The target is a WYL domain-containing protein from Malonomonas rubra, possibly a single domain of it: MNFTELISQAGRQRRTVRLTFRGKVDEQQVESAELEPYNTREFGGKVSLFCLDVERCVCLNVDLASIIDAEITNHSFKPRFPVAF

The starting binder is a nanobody, numbered sequentially along its chain: QVQLQESGGGLVQPGGSLRLSCAASGLTSDFYQMSWYRQAPGKERELVATTFSPGDKTQYADSVKGRFTISRDNAKNTVSLQMNSLKPEDTAVYYCNLVAFDEVVFEEYWGQGTQVTVSS

Backbone model:
């Protein structure tokens, strides 16, 4: 499933997203995080999401192809970087 | 290209204080996160304190809250970490980290690290 529009909508609305995604080293390992979404970038046919992990307070690039599920939360965020969807 | 230069590490007795500094040269973005991480031998690197620009949002590891203070000097693109009431458990190499957002790309930079030793 392609979650691009849902994530873009969350970013434009300043809402966090709960993502469930496969681990990079072990594809069977599933990770979950609440993220502030900022933009997507396509390079070489691969699309990555630039976001901030709210709980760990670290910036991430998440491969959209690794995403299993995405839900817009009821939490708002004040952007720390430009939101550009 | 951004370069990070750390200073202020050293040897101190328990209960003492140190002030670390990290200067970013070549930084052109107004949007960035600057952080201090630390790594003790045999342990994973951990976030100690972080701050964002613009704004004044800060966050600290629970183990250092109330003892450490991160501050930012925008005119010099410098972040400092004031470390008070130091404990032997604070002994580690401290690394400066910068994540800068430039248009639609972010880049991450690391300093070489500065040793902090708290000897009991």
């Amino acid at each position: 499933m392609n979650f691009t529009e849902l994530i873009s909508q969350a970013g434009r609305q300043r809402r966090t997203v709960r993502l469930t995604f496969r681990g990079k080293v072990d594809e069977q390992q599933v990770e979950s995080a609440e993220l502030e979404p900022y933009n997507t970038r396509e390079f070489g046919g691969k699309v990555s999401l630039f976001c901030l992990d709210v709980e760990r307070c670290v910036c991430l690039n998440v491969d959209l192809a690794s995403i299993i599920d995405a839900e817009i939360t009821n939490h708002s965020f004040k952007p720390r970087f430009p939101v550009a969807f | 290209q951004v370069q990070l230069q750390e200073s202020g590490g050293g040897l101190v007795q328990p209960g003492g204080s140190l002030r670390l500094s990290c200067a970013a040269s070549g930084l052109t973005s107004d949007f960035y996160q600057m952080s201090w991480y630390r790594q003790a031998p045999g342990k994973e690197r951990e976030l100690v304190a972080t701050t964002f620009s613009p704004g004044d949002k800060t966050q600290y590891a629970d183990s250092v809250k109330g003892r450490f203070t991160i501050s930012r000097d925008n005119a010099k693109n410098t972040v400092s970490l004031q470390m008070n009431s130091l404990k032997p458990e604070d002994t580690a190499v401290y690394y400066c980290n910068l994540v800068a957002f430039d248009e639609v790309v972010f880049e991450e930079y690391w300093g070489q690290g500065t040793q902090v030793t708290v000897s009991s």

The site includes target strand residues N39, F50, L52, C57 and C59, and loop residues R80, F81 and P82. All three binder CDRs reach it. Every structure here is computed, and effects on binding are judged from those models rather than measured. Each mutant is made from, and compared with, the incumbent, the best design so far.

What happens with F to W at position 52 and V to M at position 105? The binder's F52, in CDR2, lies against target L52, C57, R80 and F81, while V105, in CDR3, grazes target R41.

Prediction: Affinity is far lower, and the model cannot place the mutant reliably. Tryptophan may crowd the space around position 52, but the two substitutions cannot be separated.

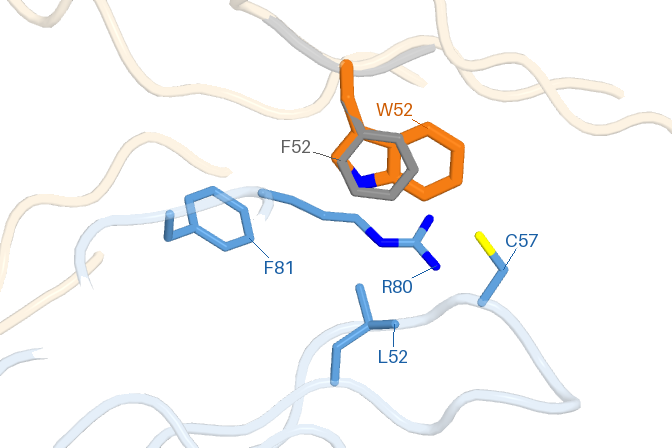
F to W at position 52, overlaid on the earlier pose near target L52, C57, R80 and F81, with the old side chain gray, the new orange and target residues blue. Here and below, any dashes link polar atoms that lie close in one sampled model; only those that persist from model to model count as bonds in the text.

What about F to P at position 101? This CDR3 ring touches target N39, F50, F81 and P82.

Prediction: Computed affinity falls sharply, leaving no dependable pose. Proline removes the aromatic surface and constrains the backbone, and either could unsettle the loop.

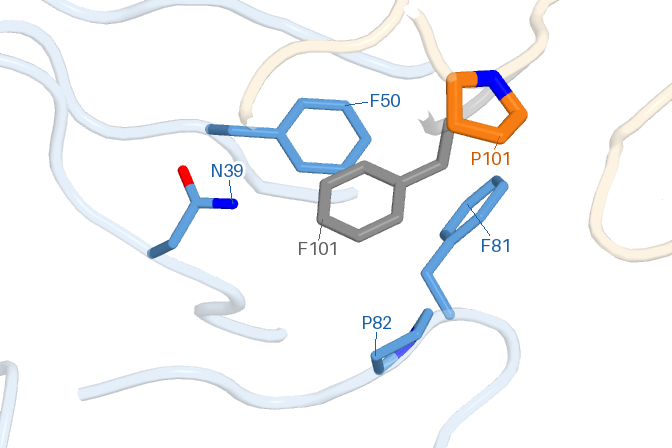
F to P at position 101, overlaid on the earlier pose near target N39, F50, F81 and P82.

Suppose both positions keep a ring, with F to Y at position 52 and F to H at position 101? The two phenylalanines share target F81 as a neighbor.

Prediction: The mutant has far lower affinity and an uncertain placement. Both substitutions bring polar atoms to largely nonpolar contacts, a possible cost that cannot be assigned to either alone.

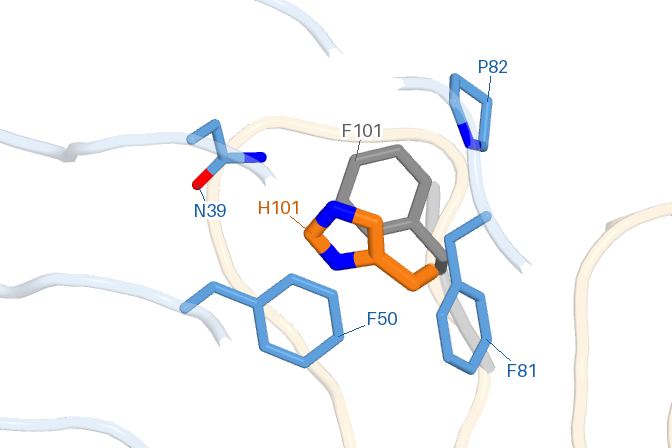
F to H at position 101, overlaid on the earlier pose near target N39, F50, F81 and P82.

How does V to G at position 104 fare? This CDR3 valine only brushes target N39 and R41.

Prediction: Affinity is higher, and this mutant becomes the incumbent. The G104 backbone hydrogen-bonds to target N39, probably helped by glycine's flexibility. Nearby contacts shift: binder V99 gains F50, F106 trades N61 for Y38 and N39, and F101 leaves N39 and F50.

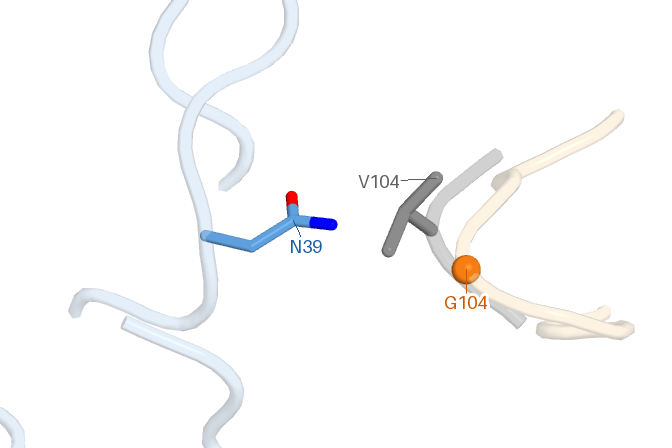
V to G at position 104, with target N39.

What comes of F to Y at position 106? This CDR3 ring now rests against target Y38, N39, F50 and F81.

Prediction: Modelled affinity is lower. Tyrosine keeps those neighbors and adds a hydrogen bond to the backbone of target P82, so the contacts do not explain the loss. Stripping water from the hydroxyl may cost more than the bond returns.

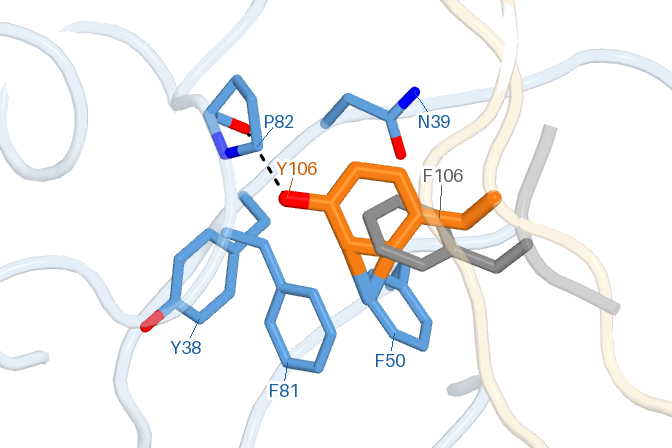
F to Y at position 106, with target Y38, N39, F50, F81 and P82.

And Q to R at position 33? This CDR1 glutamine hydrogen-bonds to the backbone of target C57.

Prediction: The result is lower affinity. Arginine preserves the bond, but binder F106 loses target Y38. A longer, charged side chain may be harder to accommodate here.

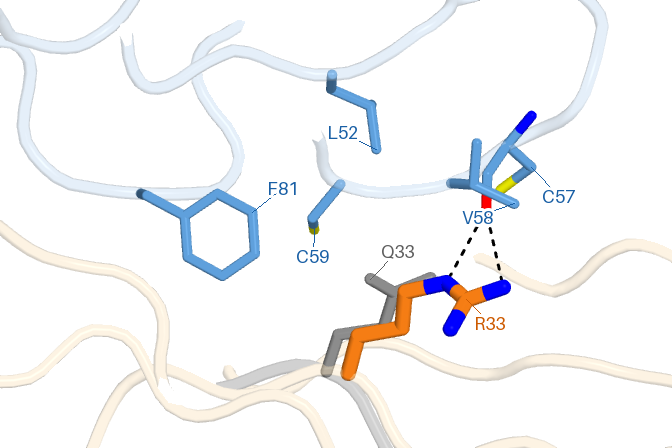
Q to R at position 33, with target L52, C57, V58, C59 and F81.

What follows from F to L at position 106, replacing the ring that meets target Y38, N39, F50 and F81?

Prediction: Affinity is expected to be far lower. Of those partners, leucine keeps only F50. Binder F101 regains F50 and the E103 backbone bonds to target R41, but V99 loses F50 and G104 loses its bond to N39. Leucine's shape seems to rearrange CDR3 unfavorably.

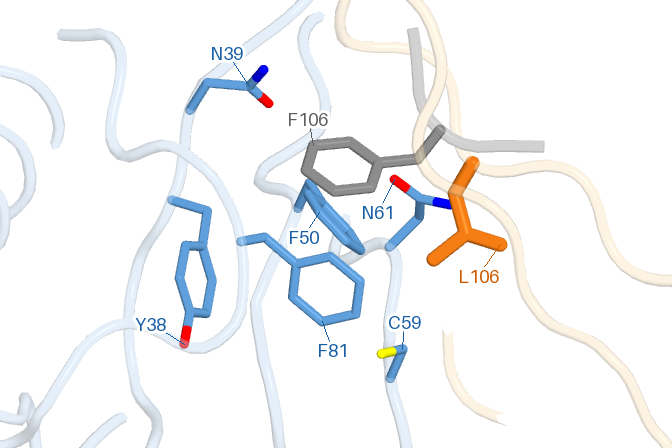
F to L at position 106, with target Y38, N39, F50, C59, N61 and F81.

How does CDR1 respond to F to W at position 31 and Y to F at position 32? Binder F31 sits against target F81 and P82, and Y32 just reaches F81.

Prediction: Affinity is about the same, and the incumbent stays. W31 adds target R80, F32 still skims F81, and binder F106 loses Y38. Keeping both positions aromatic appears to be tolerated.

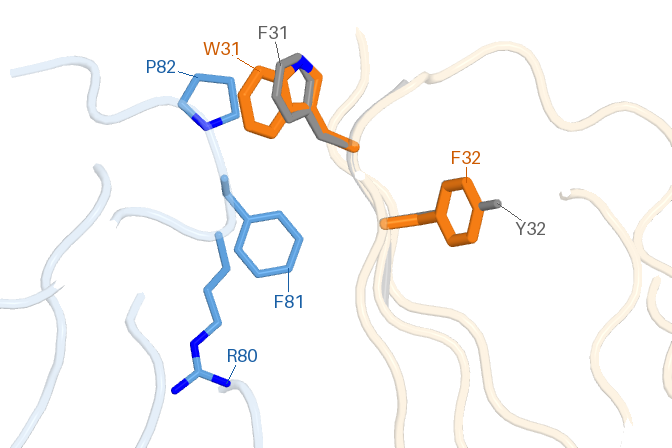
F to W at position 31 and Y to F at position 32, with target R80, F81 and P82.

What about Y to I at position 32, given that this tyrosine hardly meets target F81?

Prediction: Computed affinity is far lower, with no trustworthy pose. So faint a contact cannot explain this. The ring may instead support the binder's own loop structure.

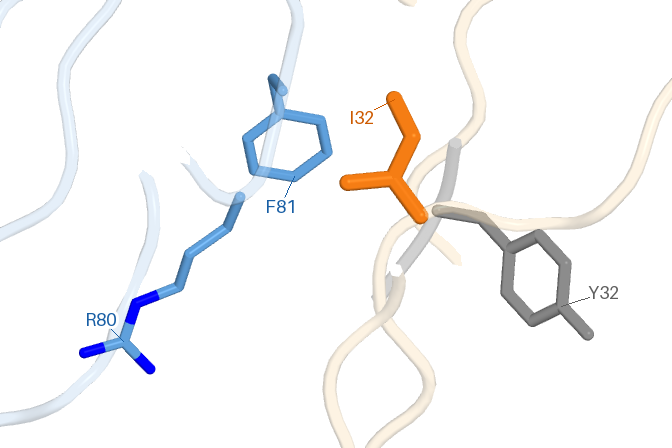
Y to I at position 32, overlaid on the earlier pose near target R80 and F81.

What happens with Q to W at position 59 and F to W at position 101? Binder Q59, in CDR2, touches target C57 and hydrogen-bonds to the backbone of E55, while F101 rests on P82.

Prediction: The pair gives higher affinity and becomes the incumbent. W59 keeps C57 but lacks the E55 bond in this model. W101 covers F81 and P82 and hydrogen-bonds to N39, while binder F106 leaves Y38 and N39. Tryptophan's broad face and ring NH plausibly suit position 101, though either substitution could supply the gain.

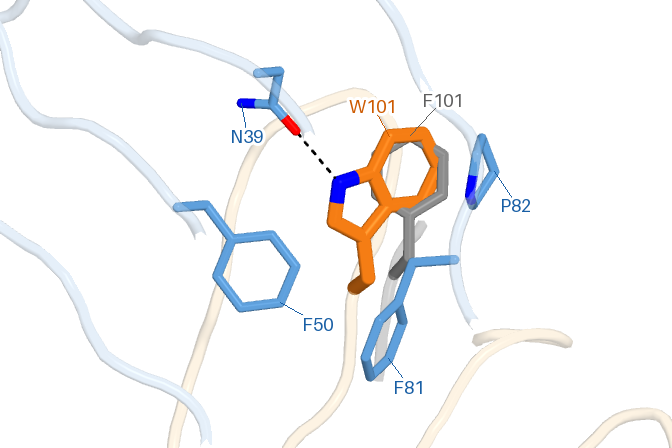
F to W at position 101, with target N39, F50, F81 and P82.

How does Q to R at position 33 fare in this background, where glutamine still bonds to the backbone of target C57?

Prediction: Affinity is again lower. Arginine keeps that bond, but binder W101 loses its bond to target N39. In both backgrounds a CDR3 contact disappears, suggesting that arginine disturbs the neighboring loop.

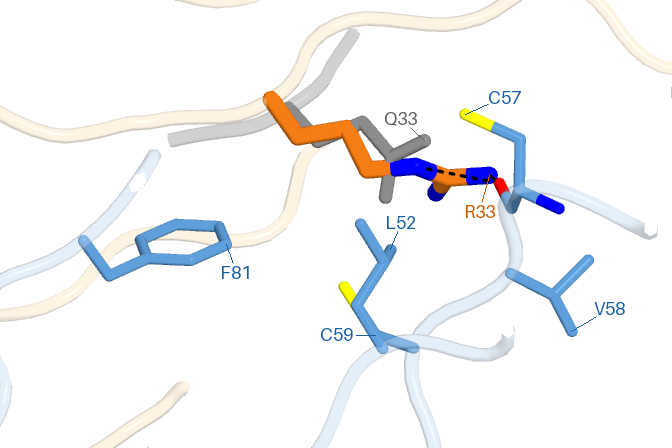
Q to R at position 33, with target L52, C57, V58, C59 and F81.

What of Y to L at position 32, where the tyrosine remains at the edge of target F81?

Prediction: Modelled affinity drops steeply. Leucine makes fuller contact with F81, but binder F31 loses F81 and P82, Q33 moves from target C57 to C59, and binder E44 meets target G23. The binder appears to shift, which fits a ring at position 32 holding CDR1 in place.

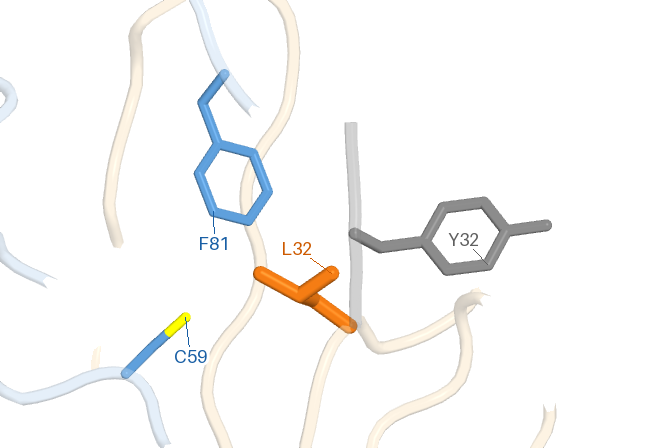
Y to L at position 32, with target C59 and F81.

Suppose the substitution is W to D at position 101? The tryptophan bonds to target N39 and lies across F81 and P82.

Prediction: This mutant has lower affinity. Aspartate keeps only P82, and binder G104 also loses its bond to N39. A short, charged side chain is probably a poor cover for this nonpolar patch.

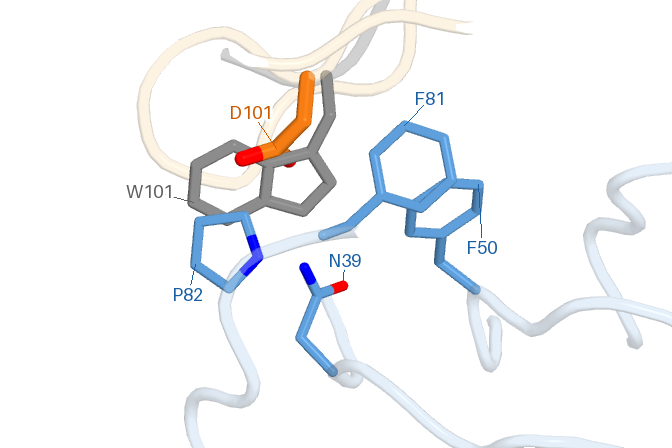
W to D at position 101, with target N39, F50, F81 and P82.

What does F to L at position 106 do now that the ring's only steady partner is target F50?

Prediction: Expected affinity is far lower. Leucine leaves F50 and merely grazes target N61. Binder W101 and G104 lose their bonds to N39, and V105 loses R41. Again the cost seems to come from disturbing CDR3 as a whole.

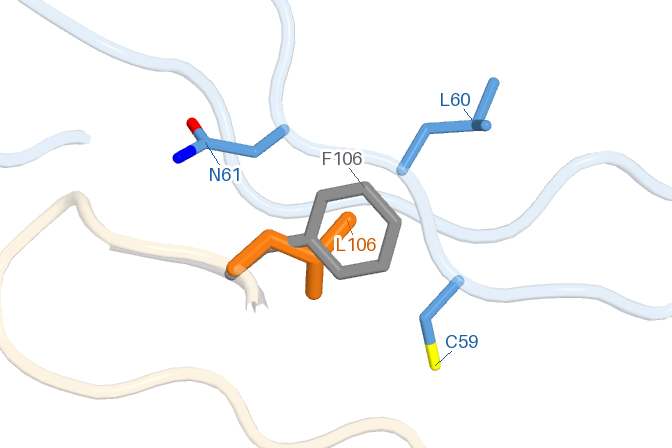
F to L at position 106, with the old binder overlaid on the new pose near target C59, L60 and N61.

What comes of F to Y at position 31, P to S at position 54 and F to V at position 106 together? Binder F31 touches target F81 and P82, P54 in CDR2 has no consistent partner, and F106 touches F50.

Prediction: Affinity is higher, making this the incumbent. Y31 and V106 keep their predecessors' partners, and S54 lightly meets target P79 and R80. The contacts do not explain the gain, and no single substitution can be credited. Position 106 can evidently do without a ring in this setting.

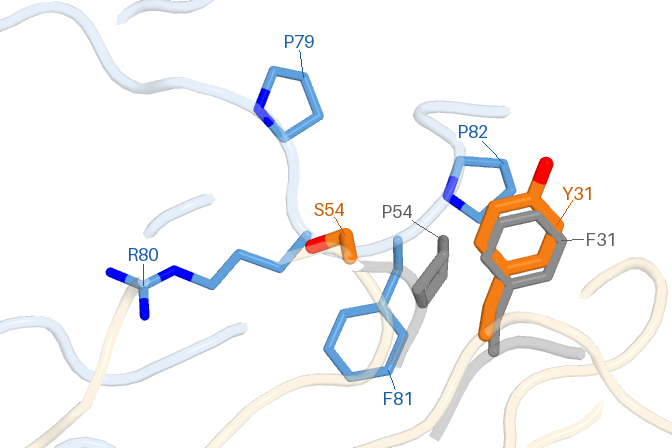
F to Y at position 31 and P to S at position 54, with target P79, R80, F81 and P82.

How about F to M at position 52, amid target L52, C57, R80 and F81?

Prediction: Computed affinity is much lower, although methionine reaches the same residues. Binder Q33 gains target V58 and C59, including a backbone hydrogen bond to C59, but W59 loses C57 and W101 loses its bond to N39. A flexible chain may seat the binder less precisely than a flat ring.

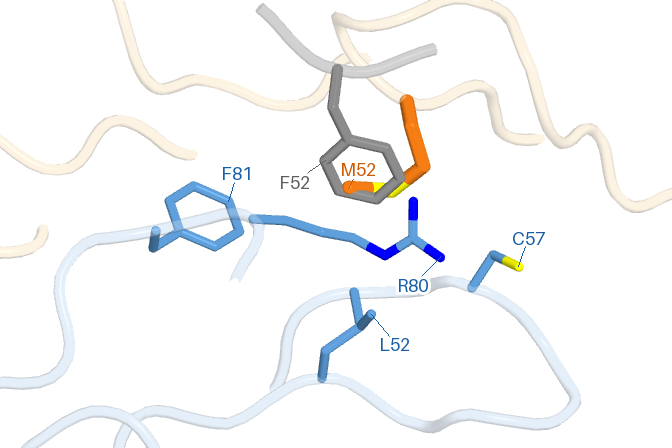
F to M at position 52, with target L52, C57, R80 and F81.

What follows from Y to E at position 31, F to I at position 52 and S to A at position 54? Binder Y31 meets target F81 and P82, F52 lies among L52, C57, R80 and F81, and S54 brushes P79 and R80.

Prediction: The mutant has far lower affinity and cannot be positioned with confidence. Removing both rings from around target F81 is a likely cause, though the individual effects are unknown.

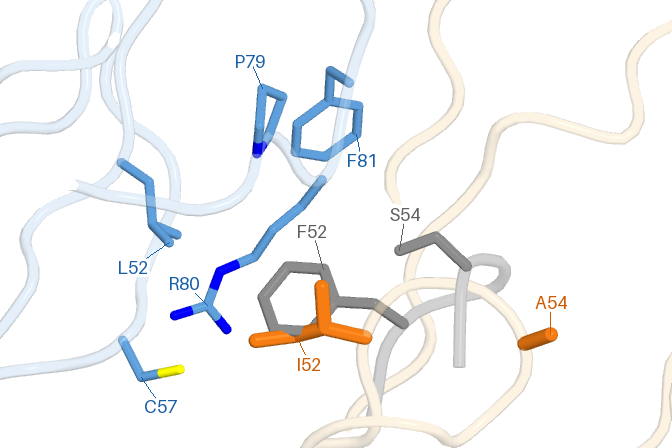
F to I at position 52 and S to A at position 54, overlaid on the earlier pose near target L52, C57, P79, R80 and F81.

And Q to W at position 33, replacing the glutamine that bonds to the backbone of target C57?

Prediction: Affinity is far lower, and the model settles on no reliable complex. Tryptophan is probably too bulky here, consistent with the losses seen for arginine.

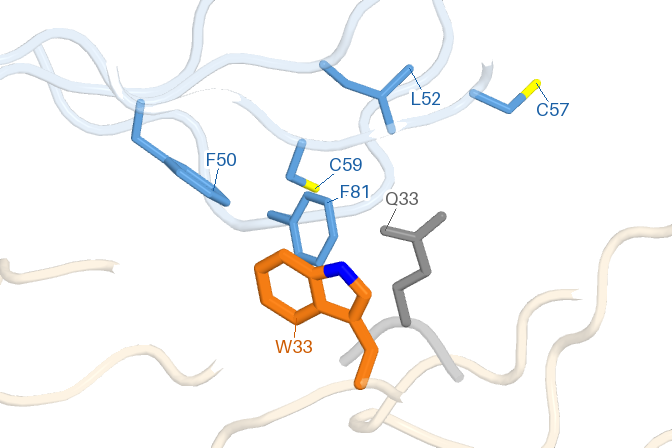
Q to W at position 33, with target F50, L52, C57, C59 and F81.

The best design overall is the standing incumbent: QVQLQESGGGLVQPGGSLRLSCAASGLTSDYYQMSWYRQAPGKERELVATTFSSGDKTWYADSVKGRFTISRDNAKNTVSLQMNSLKPEDTAVYYCNLVAWDEGVVEEYWGQGTQVTVSS

It carries Y31, S54, W59, W101, G104 and V106. Its predicted affinity is far higher than that of the start, and its interface is modelled with confidence.

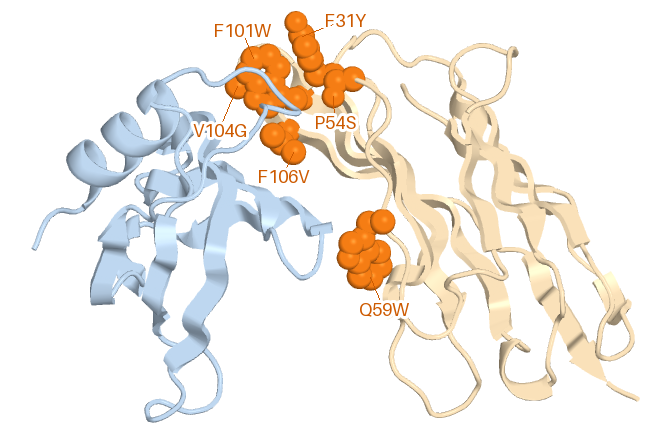
The final complex, with the target pale blue, the binder pale orange and side chains that differ from the start as orange spheres.

What, then, does this target want? The predictions favor aromatic cover around target F81 and P82, supplied by binder positions 31, 52 and 101. Position 52 is best left as phenylalanine, since every mutant that changes it fares far worse. Position 31 accepts other rings in the combinations tried. At 101, tryptophan offers both a broad surface and a hydrogen bond to target N39, whereas proline and aspartate are disfavored.

The models also favor glycine at binder position 104, whose backbone bonds to N39, and glutamine at 33, which bonds to the backbone of target C57. Binder T50 and W59 lie against C57 too, and in the final model W59 bonds to the backbone of target E55, though its own contribution is never isolated. Phenylalanine at 106, or valine in the final combination, supplies nonpolar contact with target F50.

The predictions argue against leucine or tyrosine at binder position 106, arginine or tryptophan at 33, and leucine or isoleucine at 32, where a ring seems to matter despite hardly touching the target.